Scientist: An isoleucine on one strand of the target lies beneath two of the nanobody's loops. What surrounds it?

Colleague: A run of strand residues, several of them aromatic, flanked by loops carrying acidic side chains. The target is a CARDB domain-containing protein from Clostridium, possibly just one domain of it. All structures and binding outcomes here are computed predictions, not measurements.

Scientist: The target sequence is MYVIPQVLPTIFVVNKSDQDLEDIFITIEDYRAKDPKIKKIKCGDTKTISIYNRGYAGTKALYLYHYDKNNVKHQYIIYDQMTAGYCNNIRVLITSVDKTGSLHFSVTLDYDNTRTH

The starting nanobody, numbered sequentially rather than by an antibody scheme, is EVQLVESGGGLVQPGGSLRLSCAASGFKFSNFIMAWFRQAPGKEREGVSGIITSDGSTYYADSVKGRFTISSDNAKNTVYLQMNSLRPEDTAVYYCARLYSTTYINLSARDVAYWGKGTLVTVSS

Backbone model:
Amino acid sequence: MYVIPQVLPTIFVVNKSDQDLEDIFITIEDYRAKDPKIKKIKCGDTKTISIYNRGYAGTKALYLYHYDKNNVKHQYIIYDQMTAGYCNNIRVLITSVDKTGSLHFSVTLDYDNTRTH
Amino acid sequence: EVQLVESGGGLVQPGGSLRLSCAASGFKFSNFIMAWFRQAPGKEREGVSGIITSDGSTYYADSVKGRFTISSDNAKNTVYLQMNSLRPEDTAVYYCARLYSTTYINLSARDVAYWGKGTLVTVSS
Repeated sequence: MYVIPQVLPTIFVVNKSDQDLEDIFITIEDYRAKDPKIKKIKCGDTKTISIYNRGYAGTKALYLYHYDKNNVKHQYIIYDQMTAGYCNNIRVLITSVDKTGSLHFSVTLDYDNTRTH
Repeated sequence: EVQLVESGGGLVQPGGSLRLSCAASGFKFSNFIMAWFRQAPGKEREGVSGIITSDGSTYYADSVKGRFTISSDNAKNTVYLQMNSLRPEDTAVYYCARLYSTTYINLSARDVAYWGKGTLVTVSS
């Protein structure tokens, strides 16, 4: 019996803000399943999450979102070229959360050398 | 590559009007929030107005409410700022911007993903 690895895009969410982050969601444009959620990211921590990105044609936007204390949705495009089967890592570095609940961040794509063959 | 090209700036007398345009390219225009910022001499860049291009929702800084109107033409990938009842304090370089957020208009310069090069508006007698 052997296991064939399933390679899905892994999103690294790095919390470099001065507060804990709660209920961080990931979704894809027109996603038809339950959106993956990271329950909590303490100050200075990194969490990872994956999302199923198959069964569609073309490219779609990948979103990160959360709700502020007034239950207002704050959604961001973190990658806008998501093809079905994309599997490279995406790193979201959150540097601050302002008084309105807006996140400030940067995004980089990470490649594992063992995956570049 | 993302490009934002402003036009329509110029010299106008107090009480006059101008219409700014921002032609956008290199991205799916209907997925983003577009905004106008301005920077007066010696001041920090400040938010003026924003629009969620997908549903037309708008936001205005208090200093321009009732005088300025933001709009978009999604077929032309263009956002507009209609500026009426202009005052000398509206003198600034006006910048088109694309925000990081797609659902919440936050007119902080830190929420801007891309800036245009700016267009000068001078309001004087």

What about Y104T/N106S in the nanobody's CDR3? Y104 rests on target V72, H74 and T100, and N106 hydrogen-bonds to target D98 and S102.

Colleague: Predicted binding is improved, making this the baseline. T104 only grazes the target and S106 has no stable contact. Elsewhere, binder K28 gains a salt bridge to target D30, and binder Y114 hydrogen-bonds to target D80. Smaller side chains may let the nanobody settle differently.

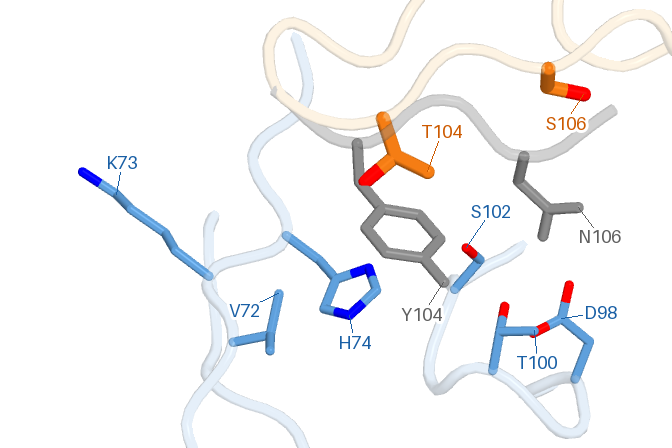
Y104T/N106S beside target V72, H74, D98 and S102, with old side chains gray, new ones orange and target residues blue. The close-ups each come from a single predicted structure, whose polar contacts are dashed; a bond that most other predictions lack is treated as absent in the text.

Scientist: And G26N/N31L/R110L? In CDR1, G26 has no lasting contact and N31 hydrogen-bonds to target E29. In CDR3, R110 packs against and hydrogen-bonds to target H104.

Colleague: Predicted affinity is much higher, and this becomes the baseline. The pose shifts: N26 makes a backbone hydrogen bond to target Q81, L31 lies against target I77, and L110 brushes target F105. Binder Y100 gains packing on target Y76, while K28 loses its D30 salt bridge. Leucine plausibly suits the hydrophobic I77, though the three mutations share the credit.

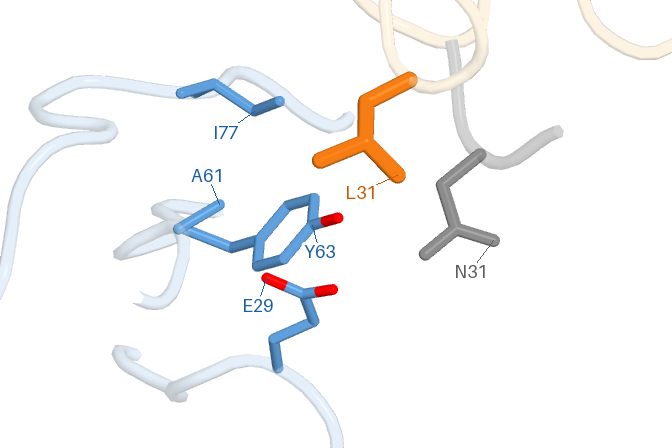
N31L with target E29, A61, Y63 and I77.

Scientist: What of T103Y/D111S? T103 lies against target Q75 and hydrogen-bonds to its backbone; D111 touches and hydrogen-bonds to target H104.

Colleague: That variant is less likely to bind, by the model. Y103 packs against target K73 and Q75 without the hydrogen bond, and S111 hardly reaches H104. Extra packing may be a poor exchange for bonding to the strand.

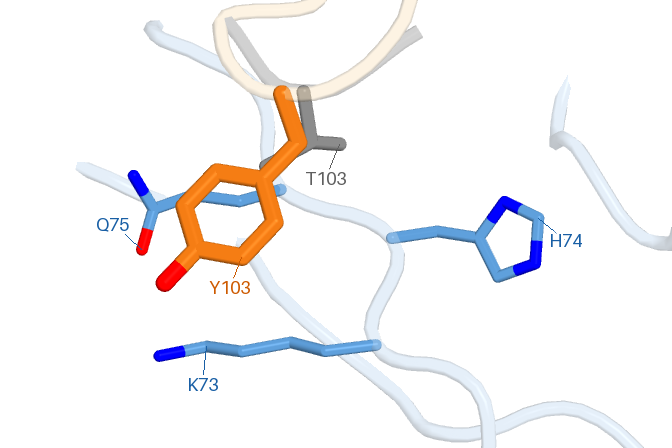
T103Y with target K73, H74 and Q75.

Scientist: Take R98Y/S101G/D111E, all in CDR3. R98 forms a salt bridge with target D80, S101 sits against target Y76, and D111 holds target H104.

Colleague: Predicted binding is sharply reduced, and the model cannot place the nanobody reliably. Tyrosine cannot supply arginine's charge and glycine may loosen the loop, but the effects are inseparable.

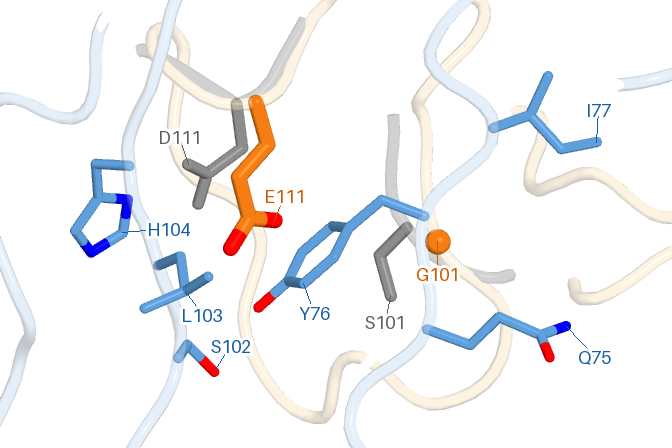
S101G/D111E laid onto the baseline pose, near target Y76 and H104.

Scientist: How about L31G/T103S? L31 covers target I77, and T103 engages target Q75.

Colleague: The pair is predicted to be strongly deleterious, leaving the pose uncertain. Glycine removes the side chain entirely, while serine keeps threonine's hydroxyl but loses its methyl, so lost packing is a plausible cause.

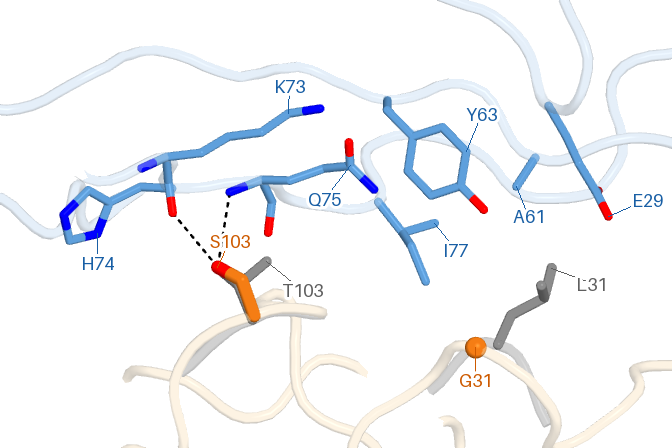
L31G/T103S with target Y63, Q75 and I77.

Scientist: And I105V/D111G? I105 makes no persistent target contact, whereas D111 has its hydrogen bond and packing with target H104.

Colleague: This variant is more likely to bind, by the model, and takes over as the baseline. Neither new residue keeps a stable contact, so the contacts don't explain the gain. The aspartate's bond to H104 appears dispensable.

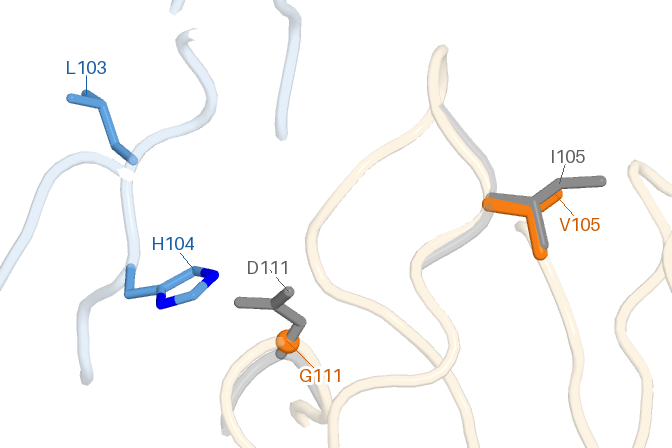
I105V/D111G near target L103 and H104.

Scientist: What happens with N26L/T104F? N26 now just grazes target Q81, and T104 skims target H74 and S102.

Colleague: Predicted affinity is far lower. F104 packs against H74, but L26 finds no lasting partner and binder L31 comes off target I77. The ring at one edge may disturb the fit at the other, or CDR1 may depend on its asparagine.

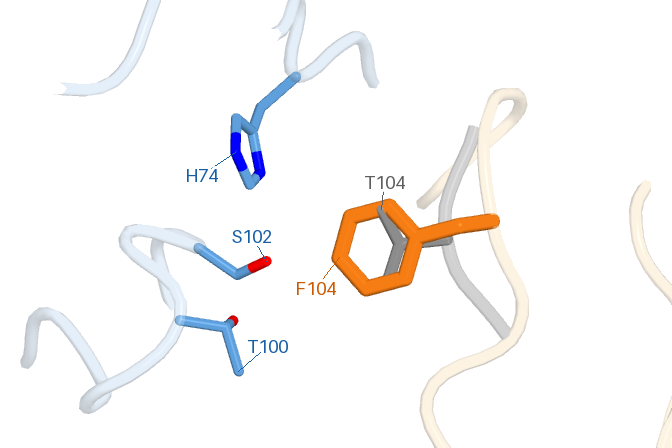
T104F with target H74, T100 and S102.

Scientist: Consider K28H/S101F. K28 has a salt bridge to target E29 and a hydrogen bond to target T59's backbone; S101 adjoins target Y76.

Colleague: The model makes binding much less likely and offers no trustworthy pose. Histidine is shorter than lysine and mostly uncharged, and phenylalanine may not fit where serine does.

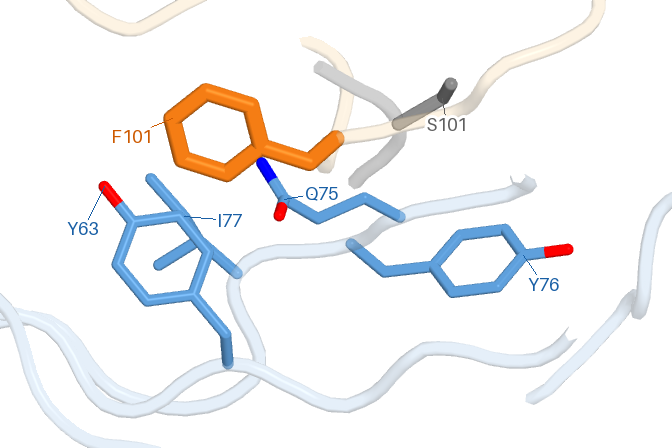
S101F laid onto the baseline pose, near target Q75, Y76 and I77.

Scientist: What about N26D/Y100Q? N26 lightly touches target Q81. Y100 packs against target Y76, F105, S106 and V107, pairs backbone to backbone with I77, and hydrogen-bonds to V107's backbone.

Colleague: Predicted binding is reduced. Q100 keeps the I77 pairing and bonds to F105's backbone, but packs only against F105. D26 has no stable contact, and binder L31 again leaves I77. Glutamine probably covers this patch less well than a ring, though the change at 26 may contribute.

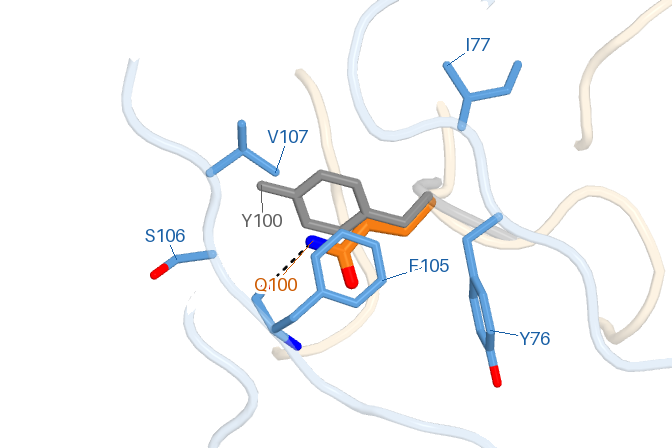
Y100Q with target Y76, I77, F105, S106 and V107.

Scientist: And Y100K/S101R/L110D? Y100 spans that patch, S101 meets target Y76, and L110 now rests on target H104.

Colleague: Modelled affinity falls steeply, with no dependable pose. Each mutation puts a charge where a neutral side chain packs, and burying charges is likely costly.

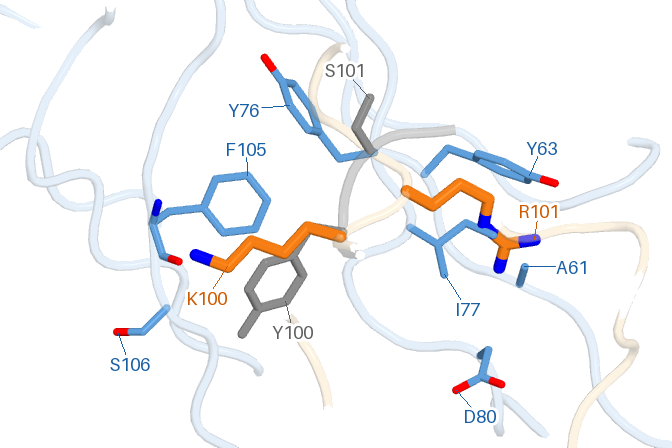
Y100K/S101R laid onto the baseline pose, near target Y76, I77 and F105.

Scientist: How does F27S/R98H fare? F27 brushes target D80 and Q81, and R98 pairs with D80.

Colleague: It is predicted to be highly deleterious, and the placement is uncertain. Histidine is unlikely to preserve the salt bridge, and F27 may support CDR1's shape despite its slight contact.

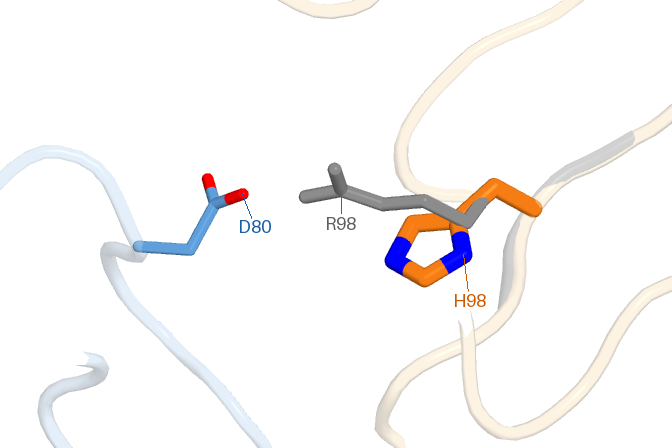
R98H laid onto the baseline pose, beside target D80.

Scientist: Take L31H/T102Q/T103P. L31 and T102 both lie against target I77. T102 hydrogen-bonds to target Q75's backbone and side chain, and T103 also bonds to that backbone.

Colleague: Predicted binding drops greatly, and no convincing pose emerges. Proline lacks a backbone NH and could disrupt pairing along the strand, while the other replacements may fit I77 poorly.

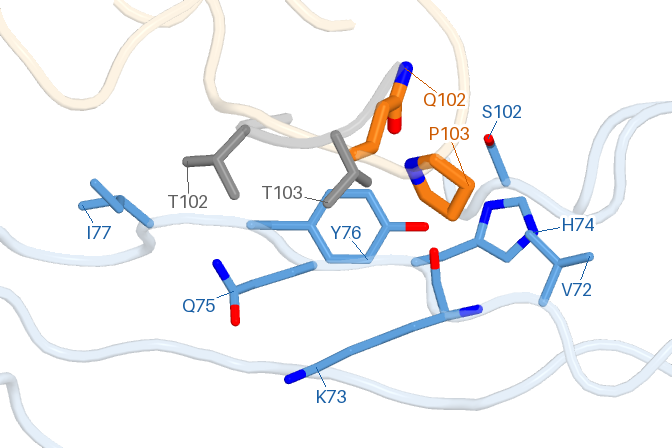
T102Q/T103P laid onto the baseline pose, along target Q75, Y76 and I77.

Scientist: What about T102S/L110F? T102 engages target Q75 and I77, and L110 leans on target H104.

Colleague: Though the mutations look conservative, the variant is far less likely to bind, by the model, and its pose is unresolved. Threonine's branching may favor the extended backbone and add packing, or phenylalanine may be too bulky.

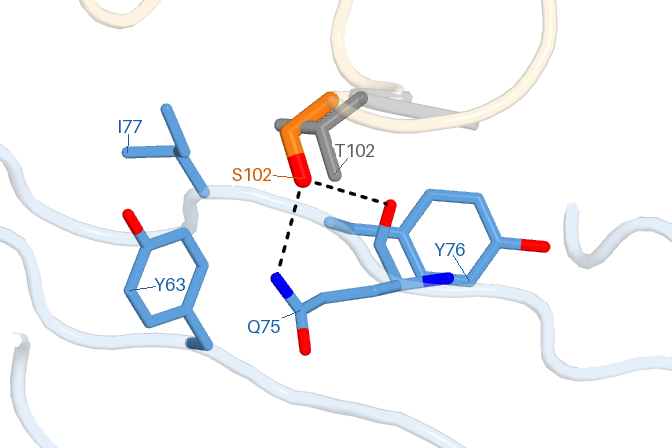
T102S with target Y63, Q75, Y76 and I77.

Scientist: And F32D/L110Y? In CDR1, F32 packs against target I77 and D80; L110 contacts target H104.

Colleague: Predicted affinity is much lower. Y110 keeps the H104 packing and bonds to target F105's backbone, but D32 scarcely touches I77. Despite some gains elsewhere, binder L31 loses I77 and binder Y100 loses Y76. A carboxylate probably suits neither the nonpolar I77 nor the acidic D80.

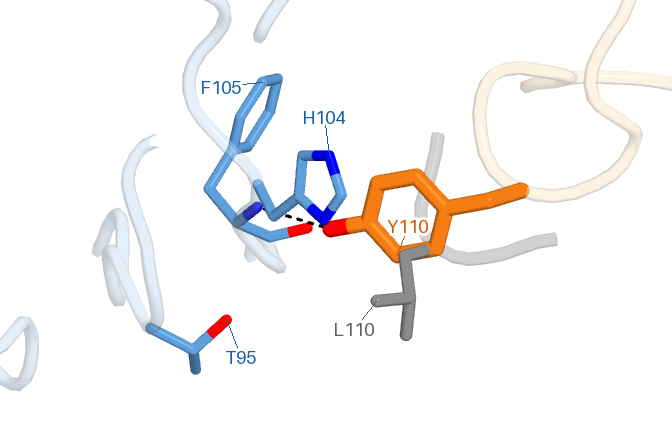
L110Y with target T95, H104 and F105.

Scientist: Consider K28Y/Y100R/T104S. K28 holds target E29 and T59, Y100 covers the patch around target F105, and T104 grazes target H74 and S102.

Colleague: Predicted binding is heavily reduced, without a reliable pose. Losing both the lysine's charge and the aromatic ring at 100 could account for it; the serine's part is unclear.

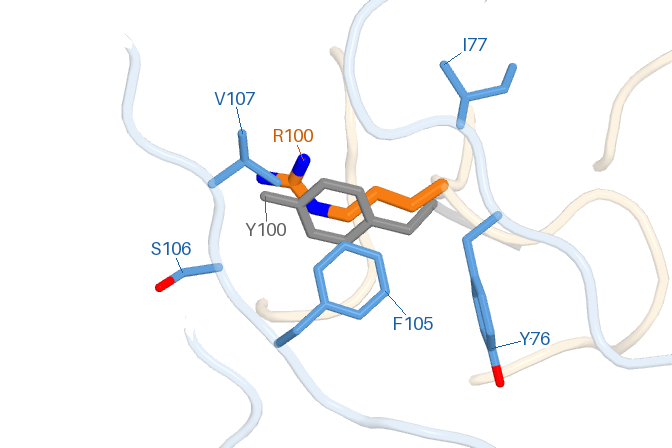
Y100R laid onto the baseline pose, near target Y76, F105 and V107.

Scientist: What of L31N/T104Y? L31 sits on target I77, and T104 only skims target H74 and S102.

Colleague: Together they are predicted to be strongly deleterious, and the model settles on no firm pose. Both restore starting residues, which suggests that leucine at 31, threonine at 104, or both contribute to the earlier gains.

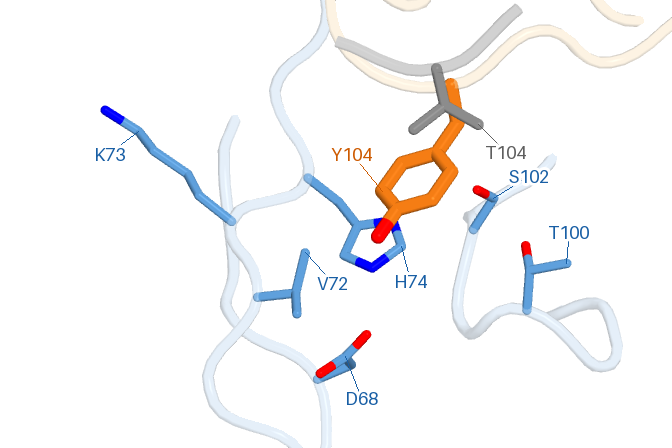
T104Y with target V72, K73, H74 and T100.

Scientist: Which design comes out best?

Colleague: The baseline carrying G26N/N31L/Y104T/I105V/N106S/R110L/D111G. Its predicted binding is far better than the start's, with a confidently modelled interface. Its sequence is EVQLVESGGGLVQPGGSLRLSCAASNFKFSLFIMAWFRQAPGKEREGVSGIITSDGSTYYADSVKGRFTISSDNAKNTVYLQMNSLRPEDTAVYYCARLYSTTTVSLSALGVAYWGKGTLVTVSS

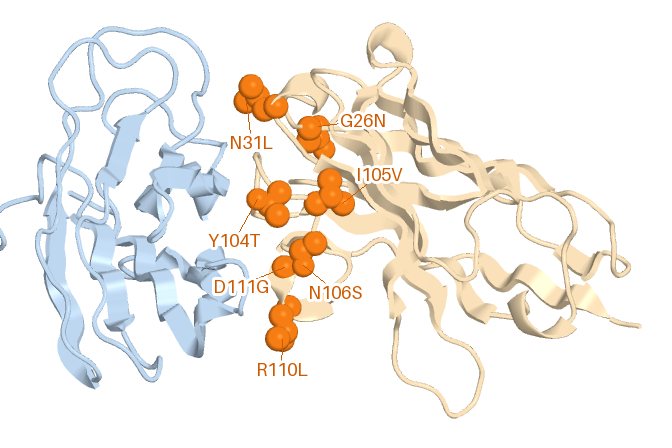
The final complex, target pale blue and nanobody pale orange, with side chains that differ from the start as orange spheres.

Scientist: So what does this target want from a binder?

Colleague: The predictions favor a CDR3 paired along the target's Q75 to I77 strand, with aromatic Y100 over target Y76 and F105, a small S101, and threonines at 102 and 103. They favor hydrophobic L31 and F32 around target I77, leucine at 110 against target H104, and positive K28 and R98 facing target E29 and D80. They lean against charges at the packing positions, rings at binder 104 or 110, and replacing N26. Because every variant combines mutations, each single-position preference remains an inference.